Redesigning a minibinder against a DUF4365 domain-containing protein

How can a small helical protein grip a surface where greasy and charged side chains lie side by side? The site on this target, a DUF4365 domain-containing protein from Glutamicibacter sp. BW80, poses that problem. Its strands and loops offer aliphatic and aromatic groups to cover, but also acids and bases that are costly to strip of water without a partner. All structures and binding effects here are model predictions, not experimental findings.

Target sequence: MVAVAAQVMRGSPERLSDHKEQLQLGYLRAVVAASGCVFIGEPSIDEGTDVYLKHRRREENGDIKEALLALQLKATATQFDARAEFVTARMSRDRYDEYRSQNPSVPHIAVVMTLPELQENWVSATPDALSIRHCAYWVNLAGAKVSSATNPSFRAPTTNVLDDVALCHIMERIHNGDKP

Starting binder, 73 residues: SREEELRRLVERMRRVLRENGIEADDLLQLLLELAMDGDEEDAESVIRALIGAMGDNSAELEEIVEAFRRAMQ

The predicted pose of the binder on its target:
Amino acid sequence: MVAVAAQVMRGSPERLSDHKEQLQLGYLRAVVAASGCVFIGEPSIDEGTDVYLKHRRREENGDIKEALLALQLKATATQFDARAEFVTARMSRDRYDEYRSQNPSVPHIAVVMTLPELQENWVSATPDALSIRHCAYWVNLAGAKVSSATNPSFRAPTTNVLDDVALCHIMERIHNGDKP
Amino acid sequence: SREEELRRLVERMRRVLRENGIEADDLLQLLLELAMDGDEEDAESVIRALIGAMGDNSAELEEIVEAFRRAMQ
Repeated sequence: MVAVAAQVMRGSPERLSDHKEQLQLGYLRAVVAASGCVFIGEPSIDEGTDVYLKHRRREENGDIKEALLALQLKATATQFDARAEFVTARMSRDRYDEYRSQNPSVPHIAVVMTLPELQENWVSATPDALSIRHCAYWVNLAGAKVSSATNPSFRAPTTNVLDDVALCHIMERIHNGDKP
Repeated sequence: SREEELRRLVERMRRVLRENGIEADDLLQLLLELAMDGDEEDAESVIRALIGAMGDNSAELEEIVEAFRRAMQ
């Protein structure tokens, strides 16, 4: 059964890309909060800007250690496909070359969030839960092949769901001196 | 001005990092923005990450960082 969406004013169609950015940040803010990370600075999903996260861990000797993570969040509009093994997005060649580097100043991951084409399908809420459609997936691009494309594609495995547990594991690896 | 001093110190950091094979342009821009906004705790987190990236070769960077800390206050 297909439910008819409520007829409401959702704002200007010309601003849809701005709203997509806010949805992506909403997903990320929830995952960050649930993982014990905080943002460094004001997060932005701008092509020229990374999002930076910080996680703190108390060591047995009482010292506080910090792990930093850089990420680039990209979105792709798609229908949900439970059978997909990968999701694909693009970034500029400059960003791709930065993220495929094996000697970054701060560990980094690339993130692809899948979201519905139609804005009315982005969010649904019940008293039990807020659902944000659909999911974000992460990949470490270190060592990826050189590309001559202006906007190289990259893909993240759908087994790499970026949820709170995954982010905790990523930050634990960084705390231990490992790559994500 | 304080802003001009912070920018000069960031440029010195960039040069030292680059001489040691470390590309940190985005992180240094973040550091500058945090310092100008008065977000000293987050700025220190970035500073420590930059020093950590230098490993054993951190002495010159640490001198610039001390000047940066003073200018940030």

At the start, the binder's second helix lays Leu27, Leu30 and Leu34 across the target's Val106, Tyr52 and Ile40. Its third helix presents Glu41, Asp42, Ser45 and Arg48 to the target's Lys54, Arg56 and Glu66, while the loop after its first helix meets the target's Asn103 and Ser105. Each round makes one or more swaps in the template, the best design so far, and is judged against it.

1. Swapping valine 46 to leucine and alanine 53 to leucine is worth a look, because it is predicted to impair binding. These third-helix positions only graze the target in the template. Leu46 now rests on the target's Ile40 and Leu53 on its Ser105, but the binder's Leu34 and Ile22 lose their hold on those same residues. Despite new hydrogen bonds elsewhere, the added bulk seems to displace existing packing. The template stays.

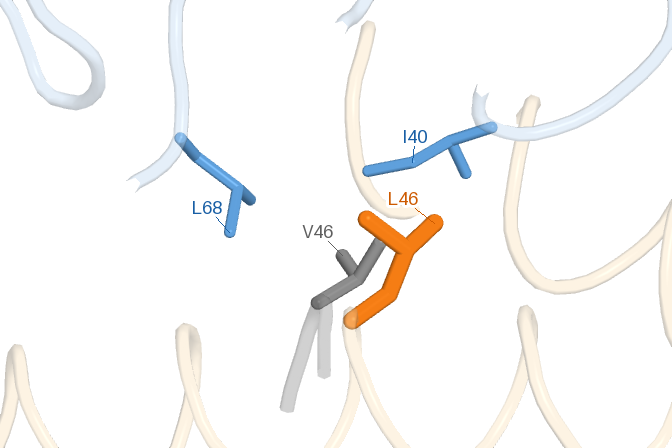
Valine 46 to leucine near the target's Ile40 and Leu68, with the old side chain in gray, the new one in orange and target residues in blue. Only one of the repeated predictions is pictured each time, with dashes for its possible hydrogen bonds; some don't hold up in repeat predictions, and the text doesn't count them.

2. Leucine 34 to threonine, in the binder's second helix, disfavors binding in the model. Leucine lies against the target's Ile40, whereas the shorter, more polar threonine only brushes Ile40 and Gly41. The binder's Ile22 also slips off the target's Ser105. A new hydrogen bond from the binder's Asp42 to the backbone of target Gly41 apparently cannot repay the lost hydrophobic cover, and leucine remains.

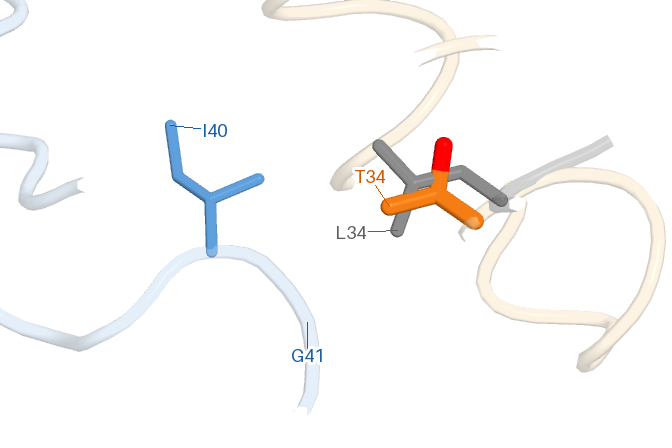
Leucine 34 to threonine beside the target's Ile40 and Gly41.

3. Calculations indicate that aspartate 42 to methionine with valine 46 to histidine strongly disfavors complex formation. The model cannot place this variant reliably, so only the old contacts can guide us. In the third helix, Asp42 touches the target's Ile40 and forms a salt bridge with its Lys54, while Val46 lies near its Ile40 and Leu68. Removing the charge or putting a polar ring by those greasy residues could each be responsible. Neither swap is kept.

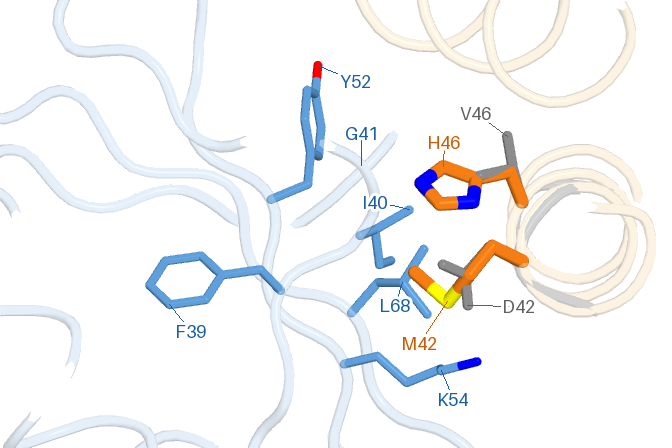
Aspartate 42 to methionine and valine 46 to histidine, laid onto the earlier design's pose, with target residues including Ile40, Lys54 and Leu68.

4. The thing to know about serine 45 to asparagine is that it greatly weakens the predicted interaction. Serine's small hydroxyl, on the third helix, hydrogen-bonds to the target's Lys54 and Glu66. Asparagine can also donate and accept hydrogen bonds, yet no dependable bound structure emerges. The inference is that size and geometry matter here as well as polarity. Serine stays.

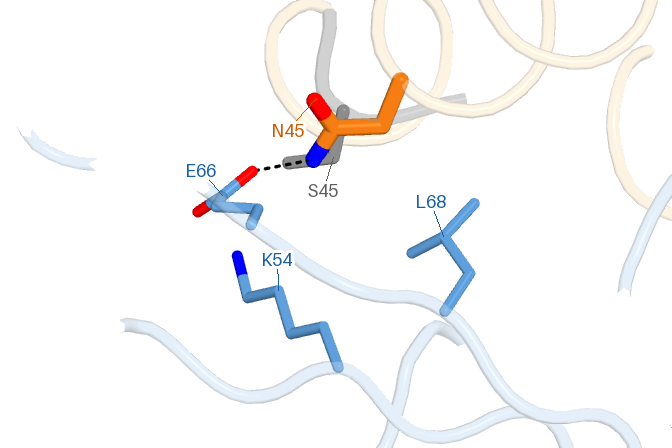
Serine 45 to asparagine among the target's Lys54, Glu66 and Leu68.

5. Per the model, binding after glutamate 23 to proline and leucine 27 to isoleucine moves upward. In the second helix, Ile27 keeps leucine's packing against the target's Tyr52 and Val106 and adds a hydrogen bond from its backbone to Tyr52. Loop position 23 touches the target only lightly before and after, around Ser105. Proline may stiffen the loop and isoleucine may seat the helix better, but their contributions cannot be separated. Both enter the template.

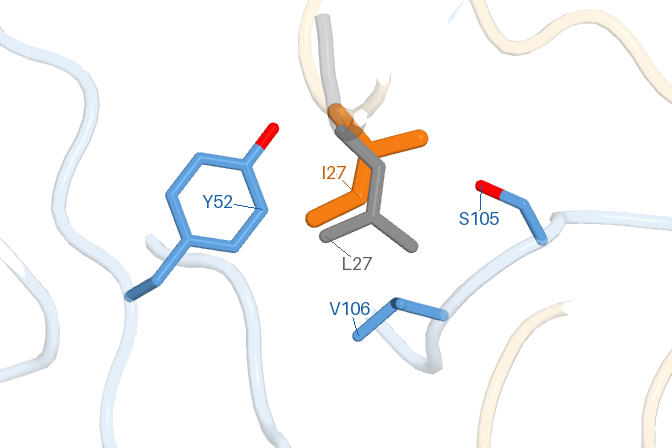
Leucine 27 to isoleucine with the target's Tyr52, Ser105 and Val106.

6. Aspartate 42 to arginine merits attention, because it is expected to impair binding severely. Arginine still lies against the target's Ile40 and reaches the backbone of its Phe39 with a hydrogen bond, but the salt bridge to target Lys54 is gone. Together with round 3, this suggests that the negative charge at position 42 is hard to replace. The template keeps aspartate.

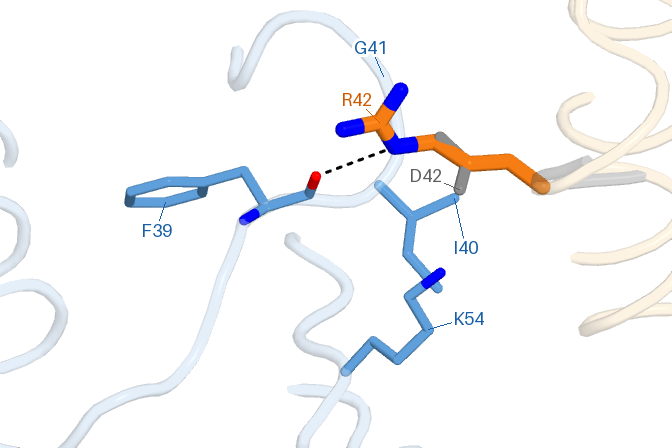
Aspartate 42 to arginine beside the target's Phe39, Ile40, Gly41 and Lys54.

7. Alanine 24 to leucine, in the loop before the binder's second helix, strongly disfavors predicted binding. Alanine skims the target's Ser105, and leucine skims its Glu98 instead. The binder's Asp26 also ends up away from Glu98, which should relieve repulsion, so the contacts do not explain the loss. The loop may simply lack room for a larger side chain. Alanine is retained.

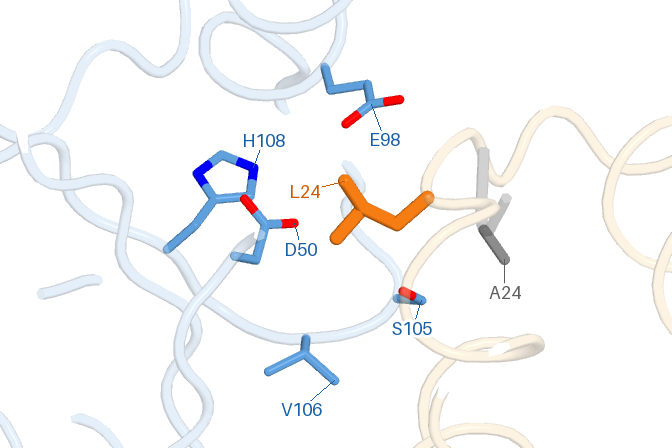
Alanine 24 to leucine near target residues including Glu98, Ser105 and Val106.

8. Calculations indicate that asparagine 20 to phenylalanine is roughly neutral toward complex formation. This position, at the end of the first helix, has little contact with the target. In the variant its backbone takes over the hydrogen bond to target Asn103 from the binder's Gly21, and the binder's Pro23 settles against target Glu98. The ring itself finds nothing to cover, which may be why little changes. The template stands.

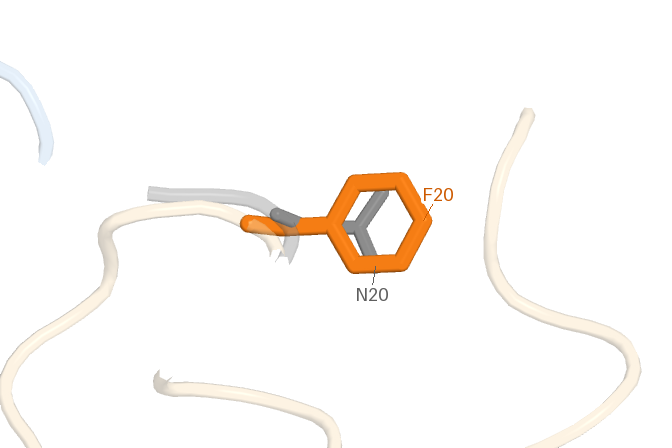
Asparagine 20 to phenylalanine, with no target residue close enough to be drawn.

9. The thing to know about aspartate 26 to asparagine with glutamate 41 to aspartate is that the pair strengthens the modelled interaction. In the second helix, Asp26 pairs with the target's Arg95 but sits close to its acidic Asp50 and Glu98. Neutral asparagine gives up both the salt bridge and the repulsion, and hydrogen-bonds to the target's Asp50 and Gly48 backbone. In the third helix, the shorter Asp41 keeps the salt bridge to target Arg56 and adds one to Lys54. Either improvement in charge matching could account for the gain, and both swaps are carried forward.

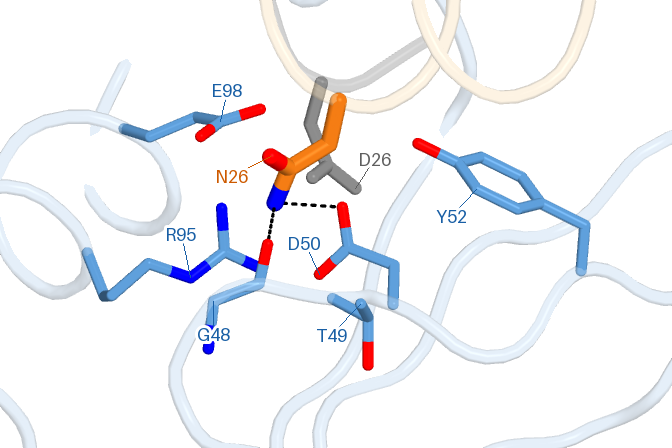
Aspartate 26 to asparagine among target residues including Gly48, Asp50, Arg95 and Glu98.

10. Per the model, binding after leucine 30 to glutamine and serine 45 to leucine moves sharply downward. Gln30 stays on the target's Tyr52 but no longer covers its Ile40. Leu45 presses against the target's Lys54, Glu66 and Leu68 without serine's hydrogen bonds. The binder also loses its backbone bonds to target Asn103 and the bridge from its Asp41 to Lys54. Each swap plausibly puts the wrong polarity in its spot, and both are dropped.

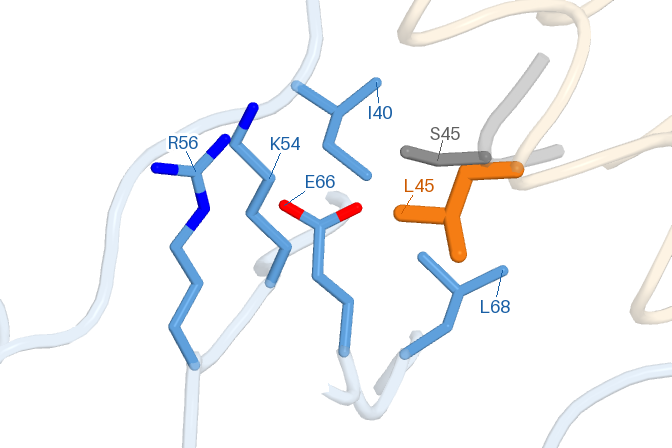
Serine 45 to leucine with target residues including Lys54, Glu66 and Leu68.

11. Isoleucine 27 to glutamate with leucine 30 to phenylalanine is worth examining, because it is predicted to impair binding. Phe30 covers the target's Ile40 and Tyr52 much as leucine does. Glu27 still lies on the target's Tyr52 and Val106 and hydrogen-bonds to its Tyr52 and Ser105, but it brings a negative charge close to target Asp50. That repulsion is a likely cost, though the phenylalanine cannot be cleared of blame. The template is unchanged.

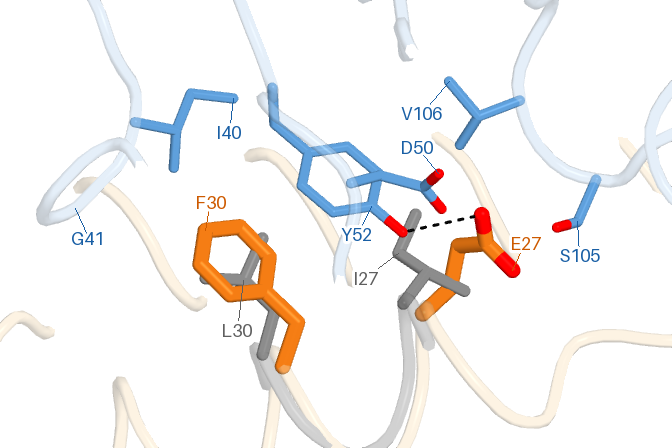
Isoleucine 27 to glutamate and leucine 30 to phenylalanine, with target residues including Ile40, Asp50, Tyr52 and Val106.

12. Asparagine 26 to leucine and leucine 34 to proline, both in the binder's second helix, heavily disfavor binding in the model. No trustworthy complex is predicted. Leucine cannot make asparagine's hydrogen bonds to the target's Gly48 and Asp50. Proline removes the side chain that covers target Ile40 and, lacking a backbone amide hydrogen, tends to disrupt a helix. Either could be enough, and neither is adopted.

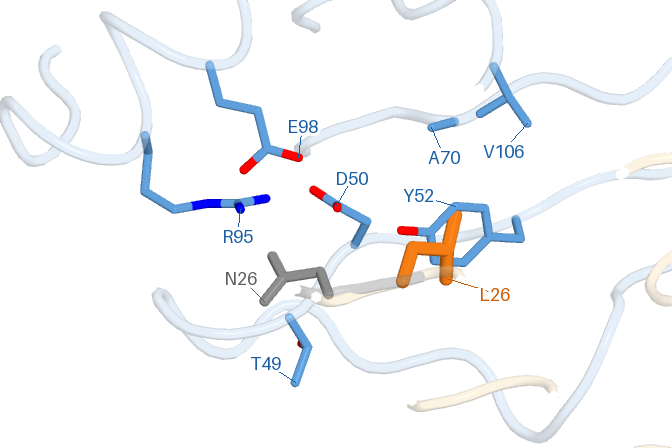
Asparagine 26 to leucine, laid onto the earlier design's pose, with target residues including Asp50, Arg95 and Glu98.

13. Calculations indicate that serine 45 to lysine strongly disfavors complex formation. Lysine trades serine's hydrogen bonds for a salt bridge with the target's Glu66, but puts a positive charge beside its Lys54 and Arg56. The binder's Asp41 loses Lys54, and the backbone bonds to target Asn103 disappear. Since asparagine and leucine also fare badly here, limited space is the simplest shared explanation, with repulsion perhaps adding to it. Serine stays.

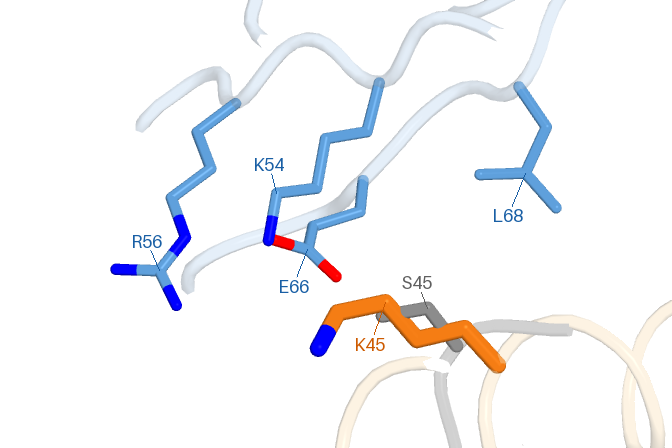
Serine 45 to lysine among the target's Lys54, Arg56, Glu66 and Leu68.

14. The thing to know about isoleucine 22 to asparagine with isoleucine 27 to tyrosine is that it greatly weakens the computed interaction. Loop residue 22 rests on the target's Ser105 either way. Tyr27 keeps the packing on the target's Tyr52 and Val106 and reaches on to hydrogen-bond with the backbone at its Ala70 and Pro107. However, the binder's backbone bonds to target Tyr52 and Asn103 are lost. The large ring may shift the binder, or the loop may need its hydrophobic isoleucine. Both isoleucines remain.

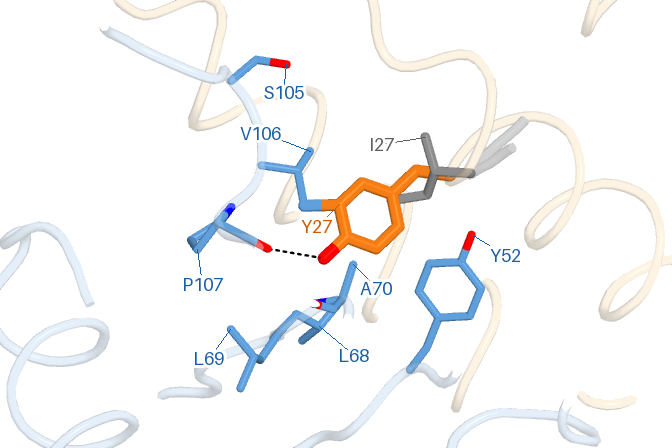
Isoleucine 27 to tyrosine with target residues including Tyr52, Ala70, Val106 and Pro107.

15. Per the model, binding after proline 23 to leucine and leucine 34 to tyrosine moves far downward. Leu23, like proline, hardly meets the target. Tyr34 lies over the target's Ile40 and Gly41 and hydrogen-bonds to the Ile40 backbone, but the binder's Leu30 loses contact with Ile40. The ring may crowd out its neighbor, and the loop may become floppier without proline. The template keeps both original residues.

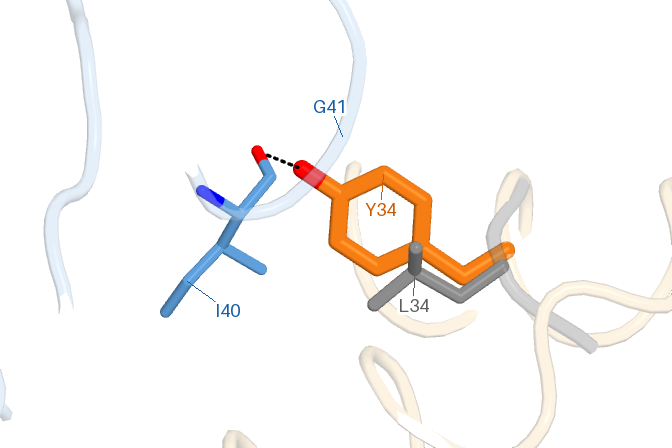
Leucine 34 to tyrosine beside the target's Ile40 and Gly41.

16. Glutamate 33 to arginine is worth a look, because it is predicted to improve binding. In the second helix, glutamate has no lasting contact with the target, and arginine only just reaches the target's Glu42. No salt bridge is seen, so direct contacts say little about the gain. Replacing a negative charge with a positive one near an acidic residue may help at longer range. Arg33 joins the template.

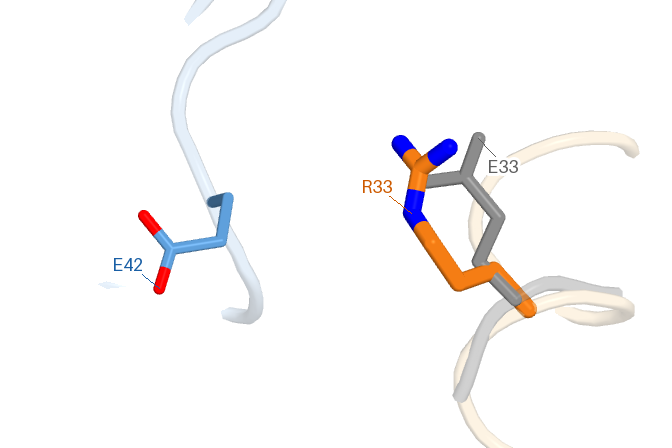
Glutamate 33 to arginine near the target's Glu42.

17. Alanine 49 to isoleucine and leucine 50 to asparagine, in the binder's third helix, strongly disfavor predicted binding. The model finds no convincing way to dock the variant. In the template, Ala49 lies just within reach of the target's Leu68, Ser105 and Val106, and Leu50 grazes its Ser105. Isoleucine may be too bulky for that gap, while asparagine may loosen the binder's own hydrophobic packing. Both swaps are discarded.

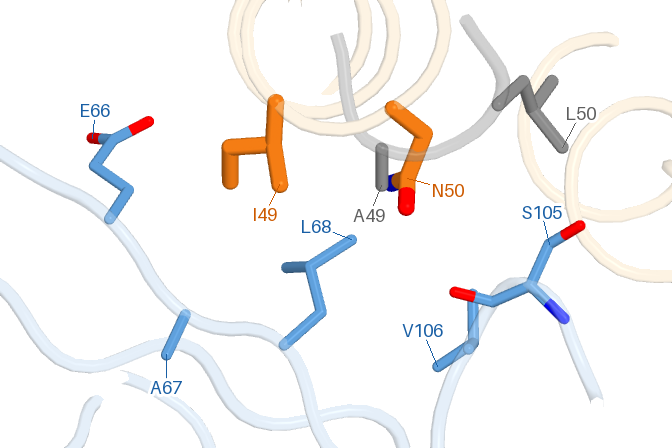
Alanine 49 to isoleucine and leucine 50 to asparagine, with target residues including Leu68, Ser105 and Val106.

18. Calculations indicate that aspartate 41 to tyrosine with valine 46 to tyrosine strongly disfavors complex formation. Again the bound arrangement is too uncertain to read. Tyr41 cannot form aspartate's salt bridges with the target's Lys54 and Arg56, and Tyr46 puts a large ring where valine just fits beside the target's Ile40 and Leu68. Every larger residue tried at 46 belongs to a poorer design, although always alongside another swap. The template holds.

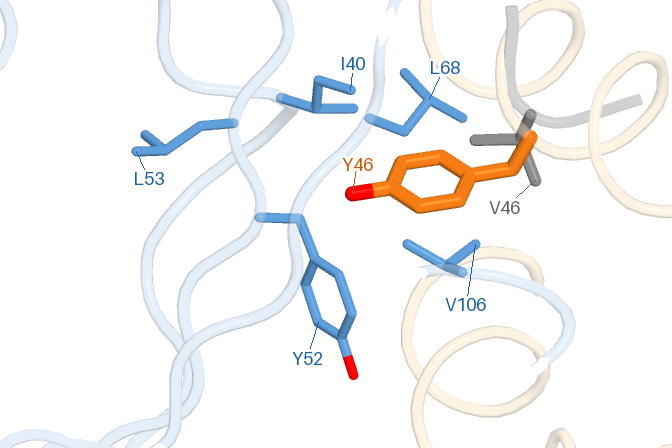
Valine 46 to tyrosine with target residues including Ile40, Tyr52 and Leu68.

The best design is the template from round 16. It carries glutamate 23 to proline, aspartate 26 to asparagine, leucine 27 to isoleucine, glutamate 33 to arginine and glutamate 41 to aspartate. It is predicted to bind far better than the starting design, and its interface is modelled with confidence.

Final binder: SREEELRRLVERMRRVLRENGIPADNILQLLLRLAMDGDEDDAESVIRALIGAMGDNSAELEEIVEAFRRAMQ

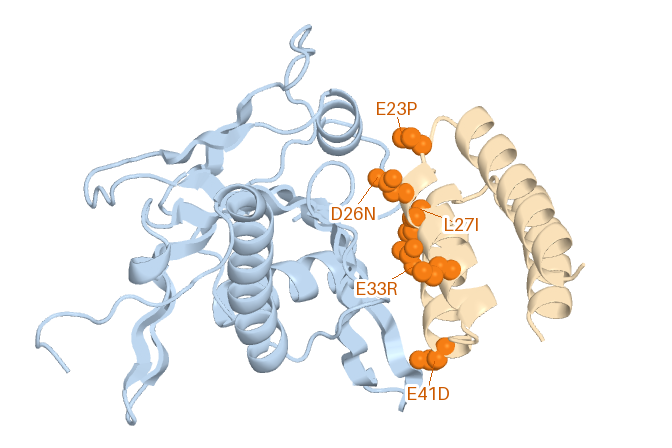
The whole final complex, with the target in pale blue, the binder in pale orange and the side chains that differ from the start as orange spheres.

What does this target want from a binder? Along the second helix, the predictions favor medium-sized aliphatic side chains: Ile27, Leu30 and Leu34 cover the target's Tyr52, Val106 and Ile40. Designs with polar or aromatic replacements there fare worse, though most of those swaps come in pairs. Beside the target's Asp50, the favored design has a neutral amide at 26. In the final model it hydrogen-bonds to the target's Arg95 and Glu98, so its exact partners are less certain than its polar surroundings. Arginine is preferred to glutamate at 33, near the target's Glu42.

On the third helix, the predictions favor short acids at 41 and 42, facing the target's Lys54 and Arg56, and a small serine at 45 linking its Lys54 and Glu66. The binder's Arg48 also pairs with Glu66, despite lying near target Arg56. At the loop end, the favored design keeps Gly21 bonded to target Asn103, rests Ile22 and Ala53 on target Ser105, and has proline at 23.

The predictions argue against enlarging binder positions 24 and 45 and, less directly, 46, 49 and 53. They also argue against giving up the acid at 42 or placing one near the target's Asp50. On this surface, a new contact is seldom predicted to pay when it costs an existing salt bridge or well-fitted packing.